# A nanobody against a phage ABA sandwich domain

Let's begin with a tryptophan. It sits on a strand of our target, a phage ABA sandwich domain-containing protein from bacteria, followed by a tyrosine, a methionine and a leucine.

Here is the target: MSERLRKVAERLGHENLWYMLDIHGEPYKLYWNDGLKNHEFNPHTNPAQLVECIEWLGSKNCELFKDDGYWFVYQNNCWPEGRKQLAHEELLADAVINAIAGEEE

And here is the starting nanobody: QVQLQESGGGLVQAGGSLRLSCAASGTIISDYLVGWYRQAPGKERELVAGIYPYGPTNYADSVKGRFTISRDNAKNTVYLQMNSLKPEDTAVYYCAVIDVRPTRLADLKKYWGQGTQVTVSS

In silico complex, binder last:
């Protein structure tokens, strides 16, 4: 999860990323610094950040819809099928994060 | 290449104060989590205080309100002000530099000092 979240933050263009560690020395929160203050990056709990992720997907010719209790993300204009499924998750934030983090490097 | 030089340890009476210093070379400490761990005999090494990139600090619950971490970026040095010392604060204190920036290896690079003894007598 923390690696996927880092990749999403980087793709959204957030710079100066850093991890807060738990008492065992493991990453447990992700932050970025905009030159003025630190922001926790967590689209699961921050609607404005989830909107940023959705807008990023829109800029990549992707669409998002809900069907049968699941959220789907598709990339359009894929040969030969016309579109490609990027994510399929019960939670919207998971679908969006996995679609963005699953894109090729 | 990274070298950490600790100083300021010693023997002090309960209720007293000490200031630990850690001068770093071979890296710029403002880019890293920099701080202090301690290890008492027969116990695991534990975080005491850390200062993260861009300024946030974190403290072990046992030292909150008594210890203060600070950083002088011009001297590439981190300090630990220890006040109201108790016998249970007796330990070897280690300076640590930890690269908490994201990496593809998911491996946190950690650099340690040699440690400095703090002994608090009753």
């Amino acid at each position: 999860m923390s690696e996927r979240l880092r990749k999403v933050a980087e793709r959204l263009g957030h710079e100066n990323l850093w991890y807060m560690l738990d008492i065992h020395g493991e990453p447990y929160k992700l932050y970025w610094n905009d030159g003025l203050k630190n922001h926790e990056f967590n689209p699961h709990t921050n609607p404005a950040q989830l909107v940023e992720c959705i807008e990023w997907l829109g800029s990549k010719n992707c669409e998002l819809f809900k069907d049968d209790g699941y959220w789907f993300v598709y990339q359009n204009n894929c040969w030969p099928e016309g579109r490609k499924q990027l994510a399929h998750e019960e939670l919207l934030a998971d679908a969006v994060i996995n679609a963005i983090a699953g894109e090729e490097e | 290449q990274v070298q950490l030089q600790e100083s300021g340890g010693g023997l002090v009476q309960a209720g007293g104060s000490l200031r630990l210093s850690c001068a770093a070379s071979g890296t710029i400490i403002s880019d890293y989590l920099v701080g202090w761990y301690r290890q008492a005999p027969g116990k695991e090494r534990e975080l005491v205080a850390g200062i993260y990139p861009y300024g946030p600090t974190n403290y072990a619950d046992s030292v909150k309100g008594r210890f203060t971490i600070s950083r002088d970026n011009a001297k590439n040095t981190v300090y630990l002000q220890m006040n109201s010392l108790k016998p249970e604060d007796t330990a070897v204190y280690y300076c640590a530099v930890i690269d908490v920036r994201p990496t593809r290896l998911a491996d946190l690079k950690k650099y340690w000092g040699q440690g400095t003894q703090v002994t608090v007598s009753s």

Every structure and binding effect here is computed, not measured. Numbering runs sequentially along each chain, with no antibody scheme, and our tryptophan is the target's W18. We compare each mutant with the baseline, the best design so far.

## CDR1, CDR2 and the target's strand

With N58->H in the binder's CDR2, predicted binding weakens. Neither this mutant nor the starting design can be placed reliably on the target, so contacts offer no explanation. We keep asparagine.

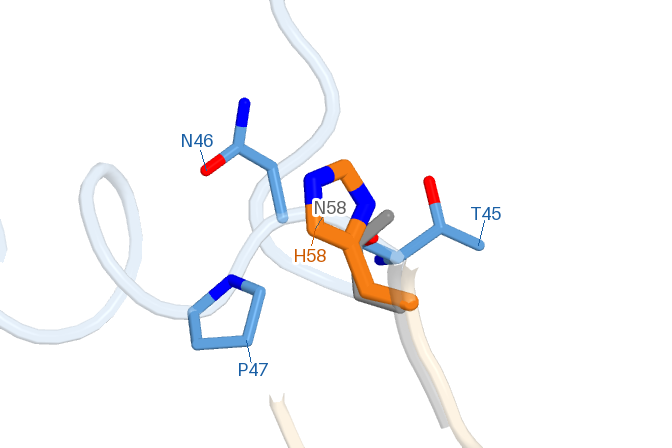
N58->H is shown with target T45, N46 and P47, the old binder overlaid on the new pose, with the old side chain gray, the new one orange and target residues blue. Only one of the repeated predictions is pictured each time, with dashes for its possible hydrogen bonds; the text goes by what most predictions agree on, which may be fewer bonds.

Next we model L33->F in CDR1, and it appears to enhance binding. The binder now has a credible pose, with its F33 against target L21. A broad, nonpolar ring plausibly covers that leucine better than the smaller side chain can. This becomes the baseline.

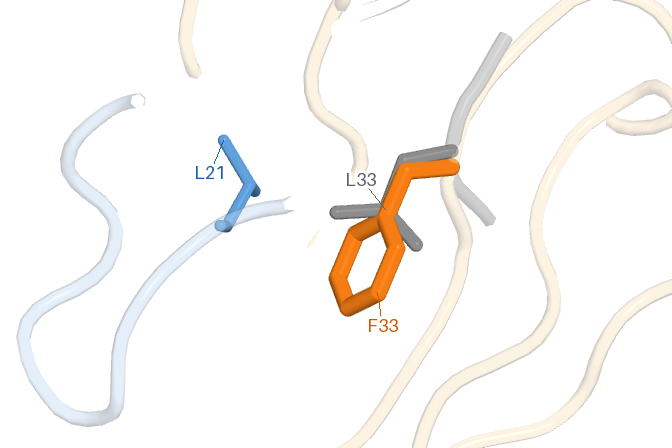
L33->F is shown with target L21.

Together, F33->Y, Y52->V, Y54->F and R101->K in the binding loops are predicted to disfavor binding. In the baseline, binder Y52 lies against target W18 and M20 and hydrogen-bonds to the L21 backbone. Binder Y54 touches target N16, W18 and N33, with a hydrogen bond to N16, while binder R101 only grazes target L17. The mutant's pose is uncertain. Losing a ring and two hydroxyls from CDR2 may matter, but so may the other changes. We keep none.

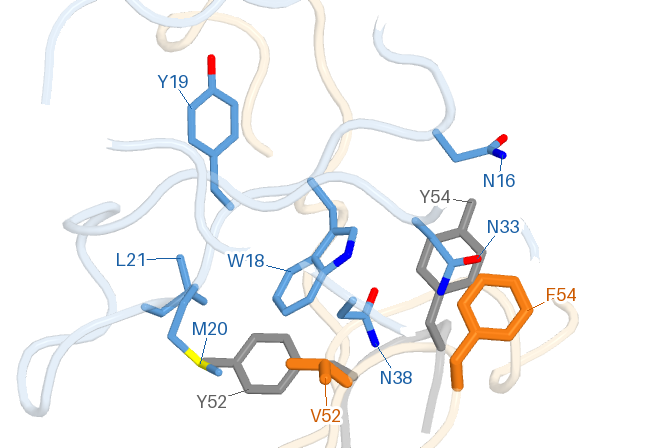
Y54->F and Y52->V are shown with target N16, W18, M20, L21 and N33.

## The charged helix and the neighboring nonpolar surface

As for T103->R in CDR3, the binder ends up binding better in the prediction. Threonine merely brushes target R6, whereas arginine forms a salt bridge with E10 on the target's helix. Its length and positive charge probably let it use an acidic partner that threonine cannot reach. We carry it forward.

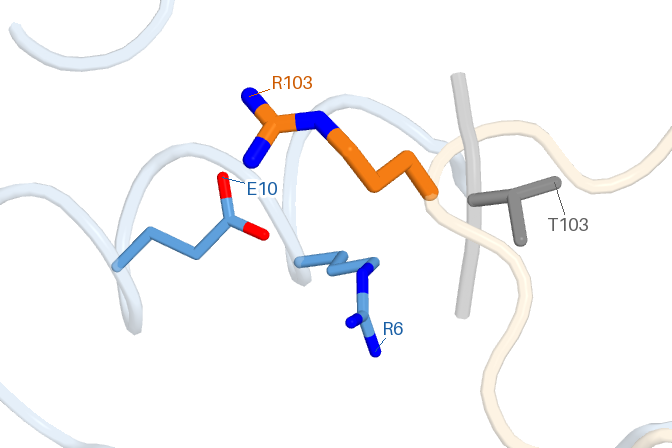
T103->R is shown with target R6 and E10.

F33->D makes predicted binding much weaker. The ring that covers target L21 is gone, and so is any dependable pose. Aspartate is short, charged and costly to remove from water, which likely makes it a poor neighbor for leucine. Phenylalanine stays.

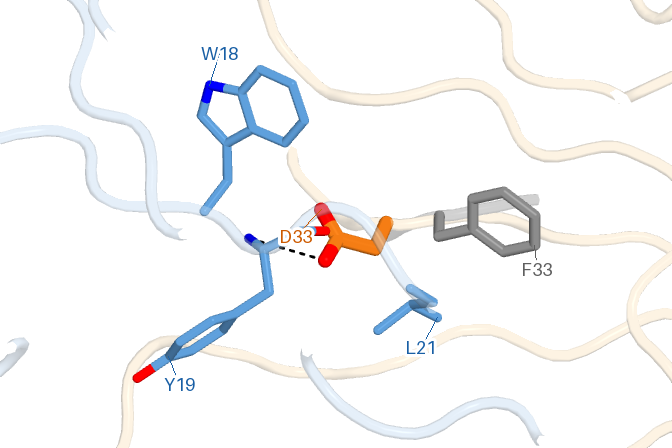
F33->D is shown with target W18, Y19 and L21.

Per the model, combining P56->N, R104->Y, L105->M and K110->N probably lowers affinity sharply. Consider what the baseline has. Binder P56 rests on target W18, and binder R104 skims target E3. Binder L105 fits against target E3, Y19 and P27. Binder K110 hydrogen-bonds to the target's G25 backbone and pairs with its E26. The mutant has no trustworthy placement, so we cannot tell which change does the harm, and we drop them all.

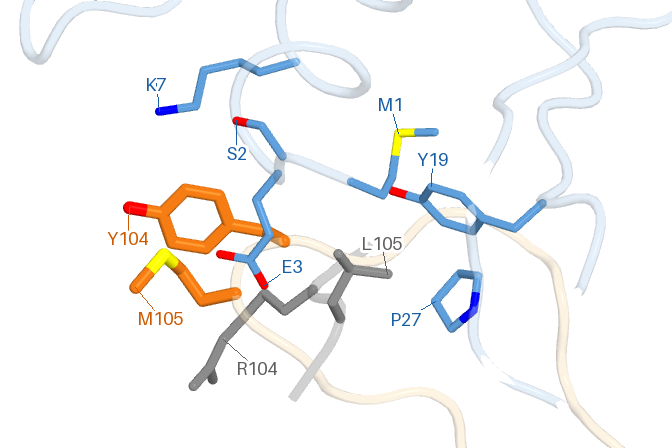
L105->M and R104->Y are overlaid on the earlier design's pose, with target M1, E3, Y19 and P27.

With D31->N, F33->L, A106->P and K109->Y, modeled binding weakens greatly, and the pose becomes unclear. In the baseline, binder D31 and K109 have no lasting contacts, and binder A106 hardly reaches target E3. Undoing F33 is a natural suspect, since we have already seen leucine do worse there, though proline could also distort CDR3. The baseline stands.

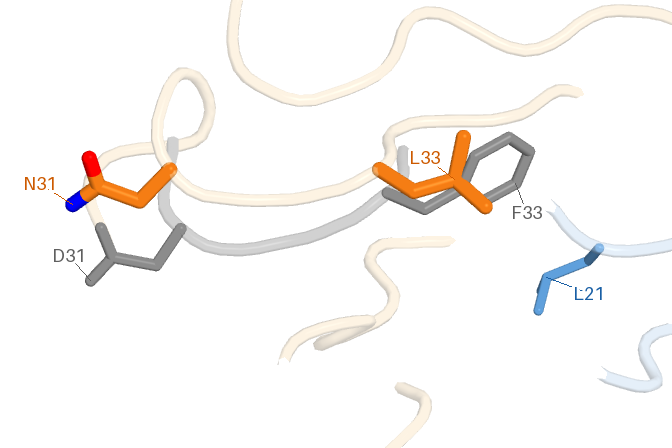
F33->L and D31->N are shown with target L21.

L105->K, within the binder's CDR3, is expected to disfavor binding. Lysine keeps both the backbone hydrogen bond and the packing with target E3, but loses target Y19 and P27. You might expect a salt bridge to that glutamate, yet none appears. Covering the two rings seems to be worth more than offering a charge, so we keep leucine.

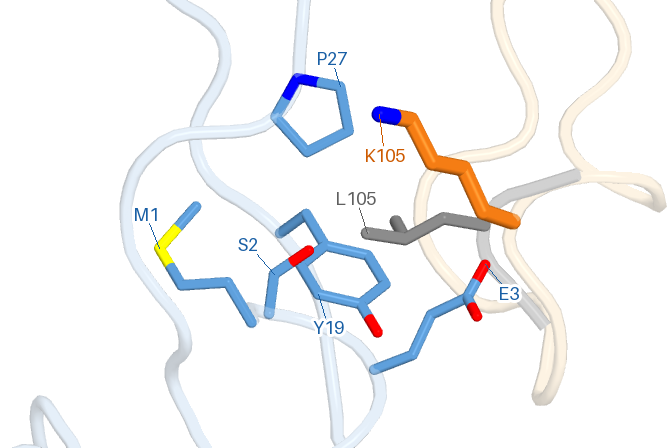
L105->K is shown with target M1, S2, E3, Y19 and P27.

## Around the target's W18 and L21

We model P56->M in CDR2, and it appears to enhance binding. Proline touches only target W18, while methionine keeps that contact and extends to target Y31 and N38. A long, flexible, sulfur-containing side chain fits well against aromatic rings, and that wider reach probably explains the gain. M56 joins the baseline.

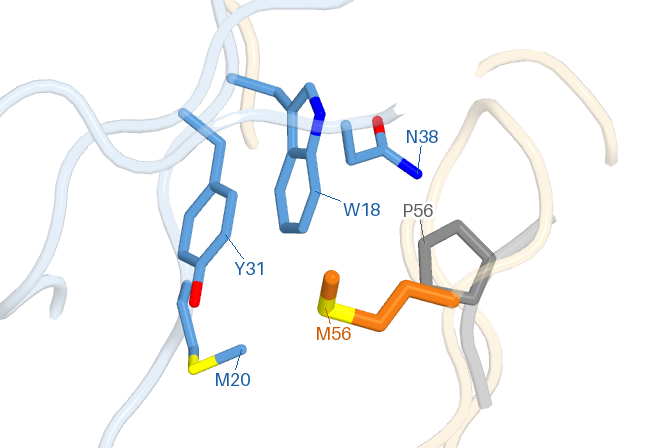
P56->M is shown with target W18, M20, Y31 and N38.

As for V100->F, the binder ends up with far worse predicted binding. Valine makes a backbone-to-backbone hydrogen bond with target Y19 and sits against target L21. Phenylalanine touches target W18, Y19 and L21, but its backbone bonds to target R6 instead. CDR2 gains contacts, while binder E44 loses target H24 and binder I98 loses target L21. The bulky ring may be forcing the loop out of its backbone pairing, a cost that added packing does not repay. Valine stays.

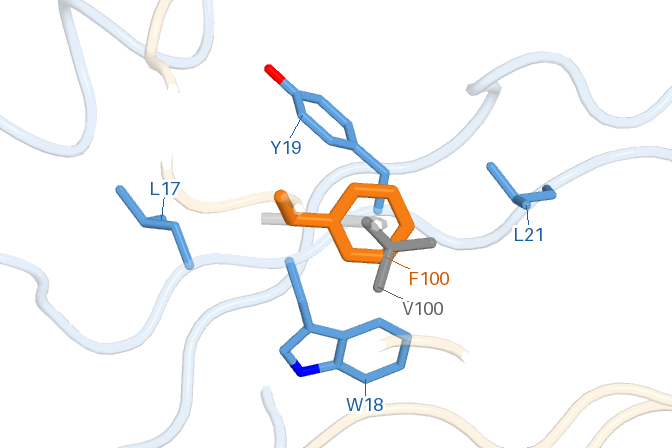
V100->F is shown with target L17, W18, Y19 and L21.

Y54->R makes computed binding weaker. Tyrosine lies against target N16, W18 and N33, hydrogen-bonds to N16, and has a backbone hydrogen bond with target N38. Arginine holds no stable contact, and binder M56 also lets go of target Y31 and N38, despite gains in CDR3. The tyrosine may therefore help seat its neighbors in CDR2, and we retain it.

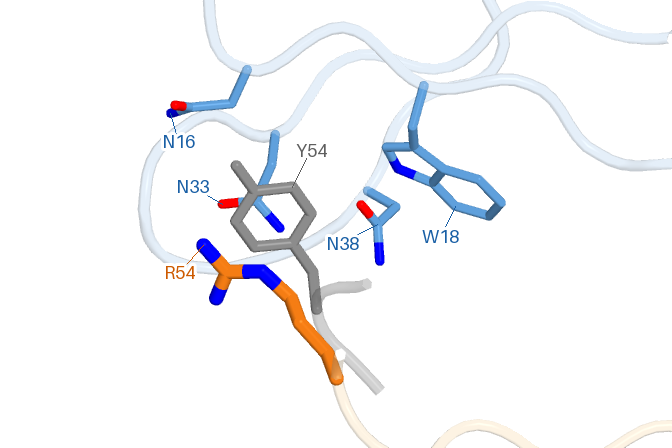
Y54->R is shown with target N16, W18, N33 and N38.

Per the model, R101->Q probably leaves affinity about the same. Arginine in this baseline leans on target W18, and glutamine does too, while binder L105 picks up target M1. The positive charge at 101 seems dispensable, but with no clear gain the baseline is unchanged.

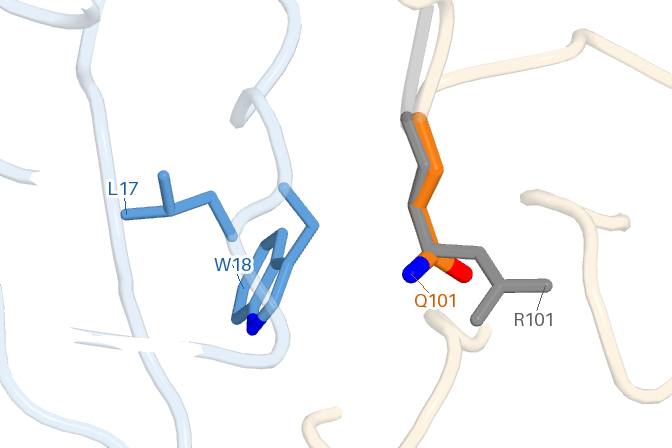
R101->Q is shown with target L17 and W18.

With Y54->L, predicted binding weakens. Of tyrosine's contacts, leucine retains only a faint touch on target N33. Binder M56 again loses target Y31 and N38, and new CDR3 backbone bonds to target R6 and E3 do not compensate. Being nonpolar is apparently not enough here, although we have not separated the ring's contribution from the hydroxyl's. We keep tyrosine.

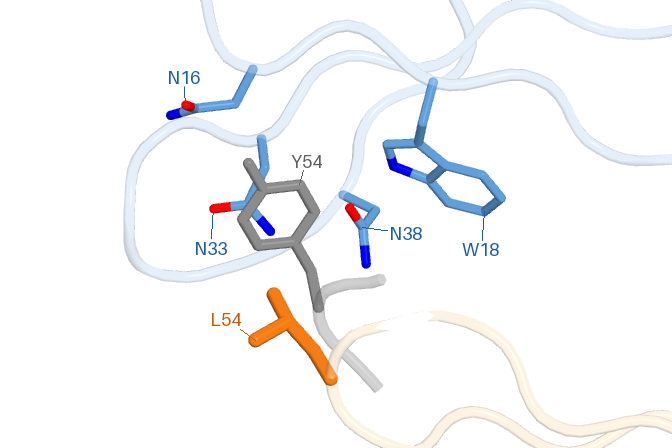
Y54->L is shown with target N16, W18, N33 and N38.

What we model here is I98->L, and it appears to impair binding severely. Isoleucine sits against target L21, which leucine scarcely reaches. Binder E44 loses target H24 and binder P102 loses target Y19, while new contacts form with target M20 and R6. Moving a branch point may shift the loop, but these contacts do not readily explain so large a drop. We discard the change.

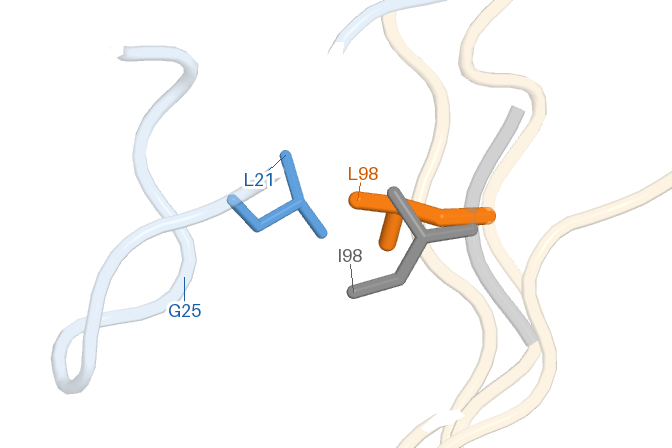
I98->L is shown with target L21 and G25.

M56->G in the binder's CDR2 is predicted to disfavor binding. Glycine gives up methionine's contacts with target W18, Y31 and N38, and extra CDR3 contacts near the target's N-terminus fail to make up for them. As with proline, the likely problem is insufficient reach. Methionine stays.

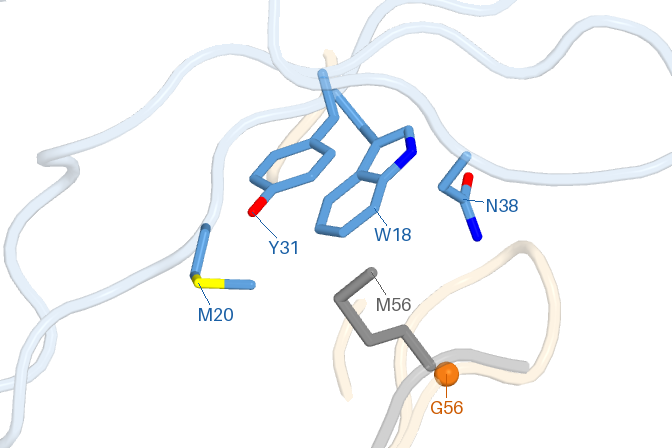
M56->G is shown with target W18, M20, Y31 and N38.

## From the target's N-terminus to its strand

As for I28->T, I98->G, P102->V and L105->F together, the binder ends up binding better in the model. Binder F105 keeps leucine's contacts with target E3, Y19 and P27 and adds M1 and S2. Binder position 102 trades packing against target Y19 for a backbone hydrogen bond to target R6. Binder G98 gives up target L21, and position 28 has no persistent contact either way.

Elsewhere, binder E46, L47 and N58 gain target I23, L21 and M20, respectively, while binder E44 loses target H24 and binder K110 loses its salt bridge. The broader ring at 105 is an attractive explanation, but no single change can claim the credit. Notice, too, that position 98 can do without a side chain in this company, so lost packing alone is a doubtful explanation for I98->L. All four changes enter the baseline.

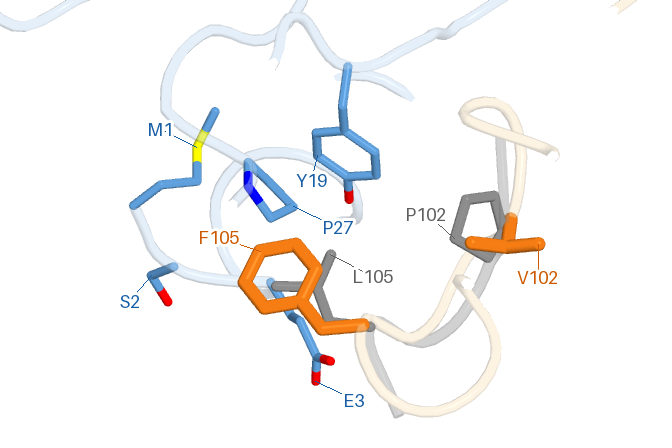
L105->F and P102->V are shown with target M1, S2, E3, Y19 and P27.

Y52->V makes predicted binding much weaker and leaves the pose unresolved. Tyrosine spans target W18 and M20 and hydrogen-bonds to the L21 backbone. Valine, short and without a hydroxyl, presumably cannot do either job as well. We keep tyrosine.

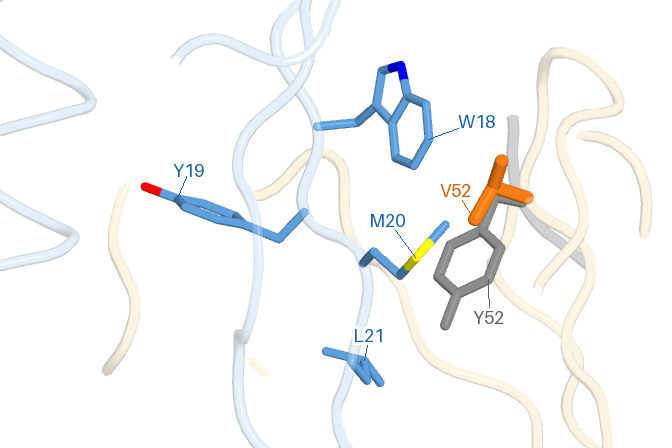
Y52->V is shown with target W18, Y19, M20 and L21.

Per the model, combining V100->Y, R101->I, R103->H and F105->I probably lowers affinity greatly. No reliable pose remains. Tyrosine may disturb the backbone pairing with target Y19, as phenylalanine seems to. Histidine is unlikely to keep the salt bridge to target E10, and isoleucine at 105 offers less surface than the ring. Binder R101's backbone bond to target R6 could suffer too. We cannot separate these effects, and we keep none of the changes.

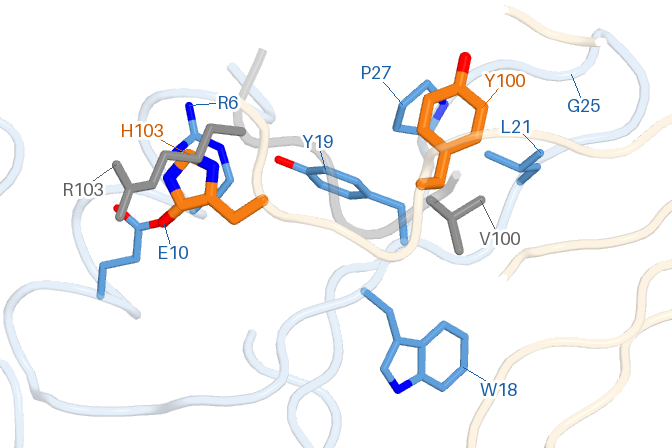
V100->Y and R103->H are shown with target R6, E10, W18, Y19 and L21.

## The whole interface

The best design carries I28->T, L33->F, P56->M, I98->G, P102->V, T103->R and L105->F. Its predicted binding is far better than the starting design's, with moderate confidence in the interface.

Here is its sequence: QVQLQESGGGLVQAGGSLRLSCAASGTTISDYFVGWYRQAPGKERELVAGIYPYGMTNYADSVKGRFTISRDNAKNTVYLQMNSLKPEDTAVYYCAVGDVRVRRFADLKKYWGQGTQVTVSS

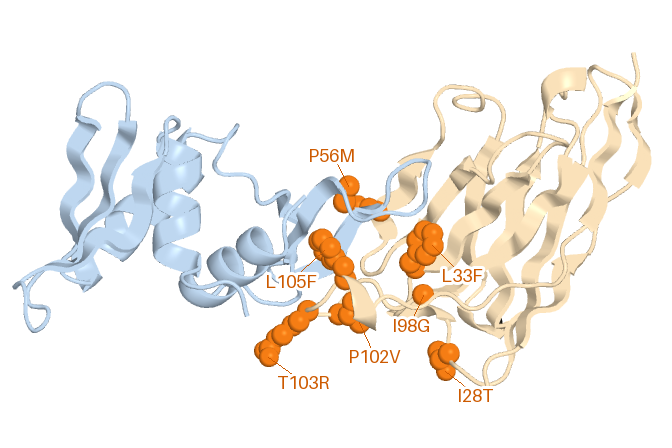
The final complex has the target pale blue, the binder pale orange, and side chains that differ from the start as orange spheres.

So what does this target want? Along its strand, the predictions favor aromatic and nonpolar cover: binder F33 on target L21, and binder Y52, Y54 and a long M56 around target W18, with both tyrosines also making hydrogen bonds. In CDR3, they favor a compact V100 paired with the target's Y19 backbone, and a long, positive R103 reaching target E10. Binder position 105 appears to need a nonpolar side chain, leucine or phenylalanine, over target Y19 and P27.

The predictions argue against aspartate at binder position 33, lysine at 105, replacing the rings at 52 or 54, shortening 56, and adding bulk at 100. Position 101 accepts glutamine. Treat 98 with care, because even a conservative change there can be costly, and its needs may depend on the rest of the loop.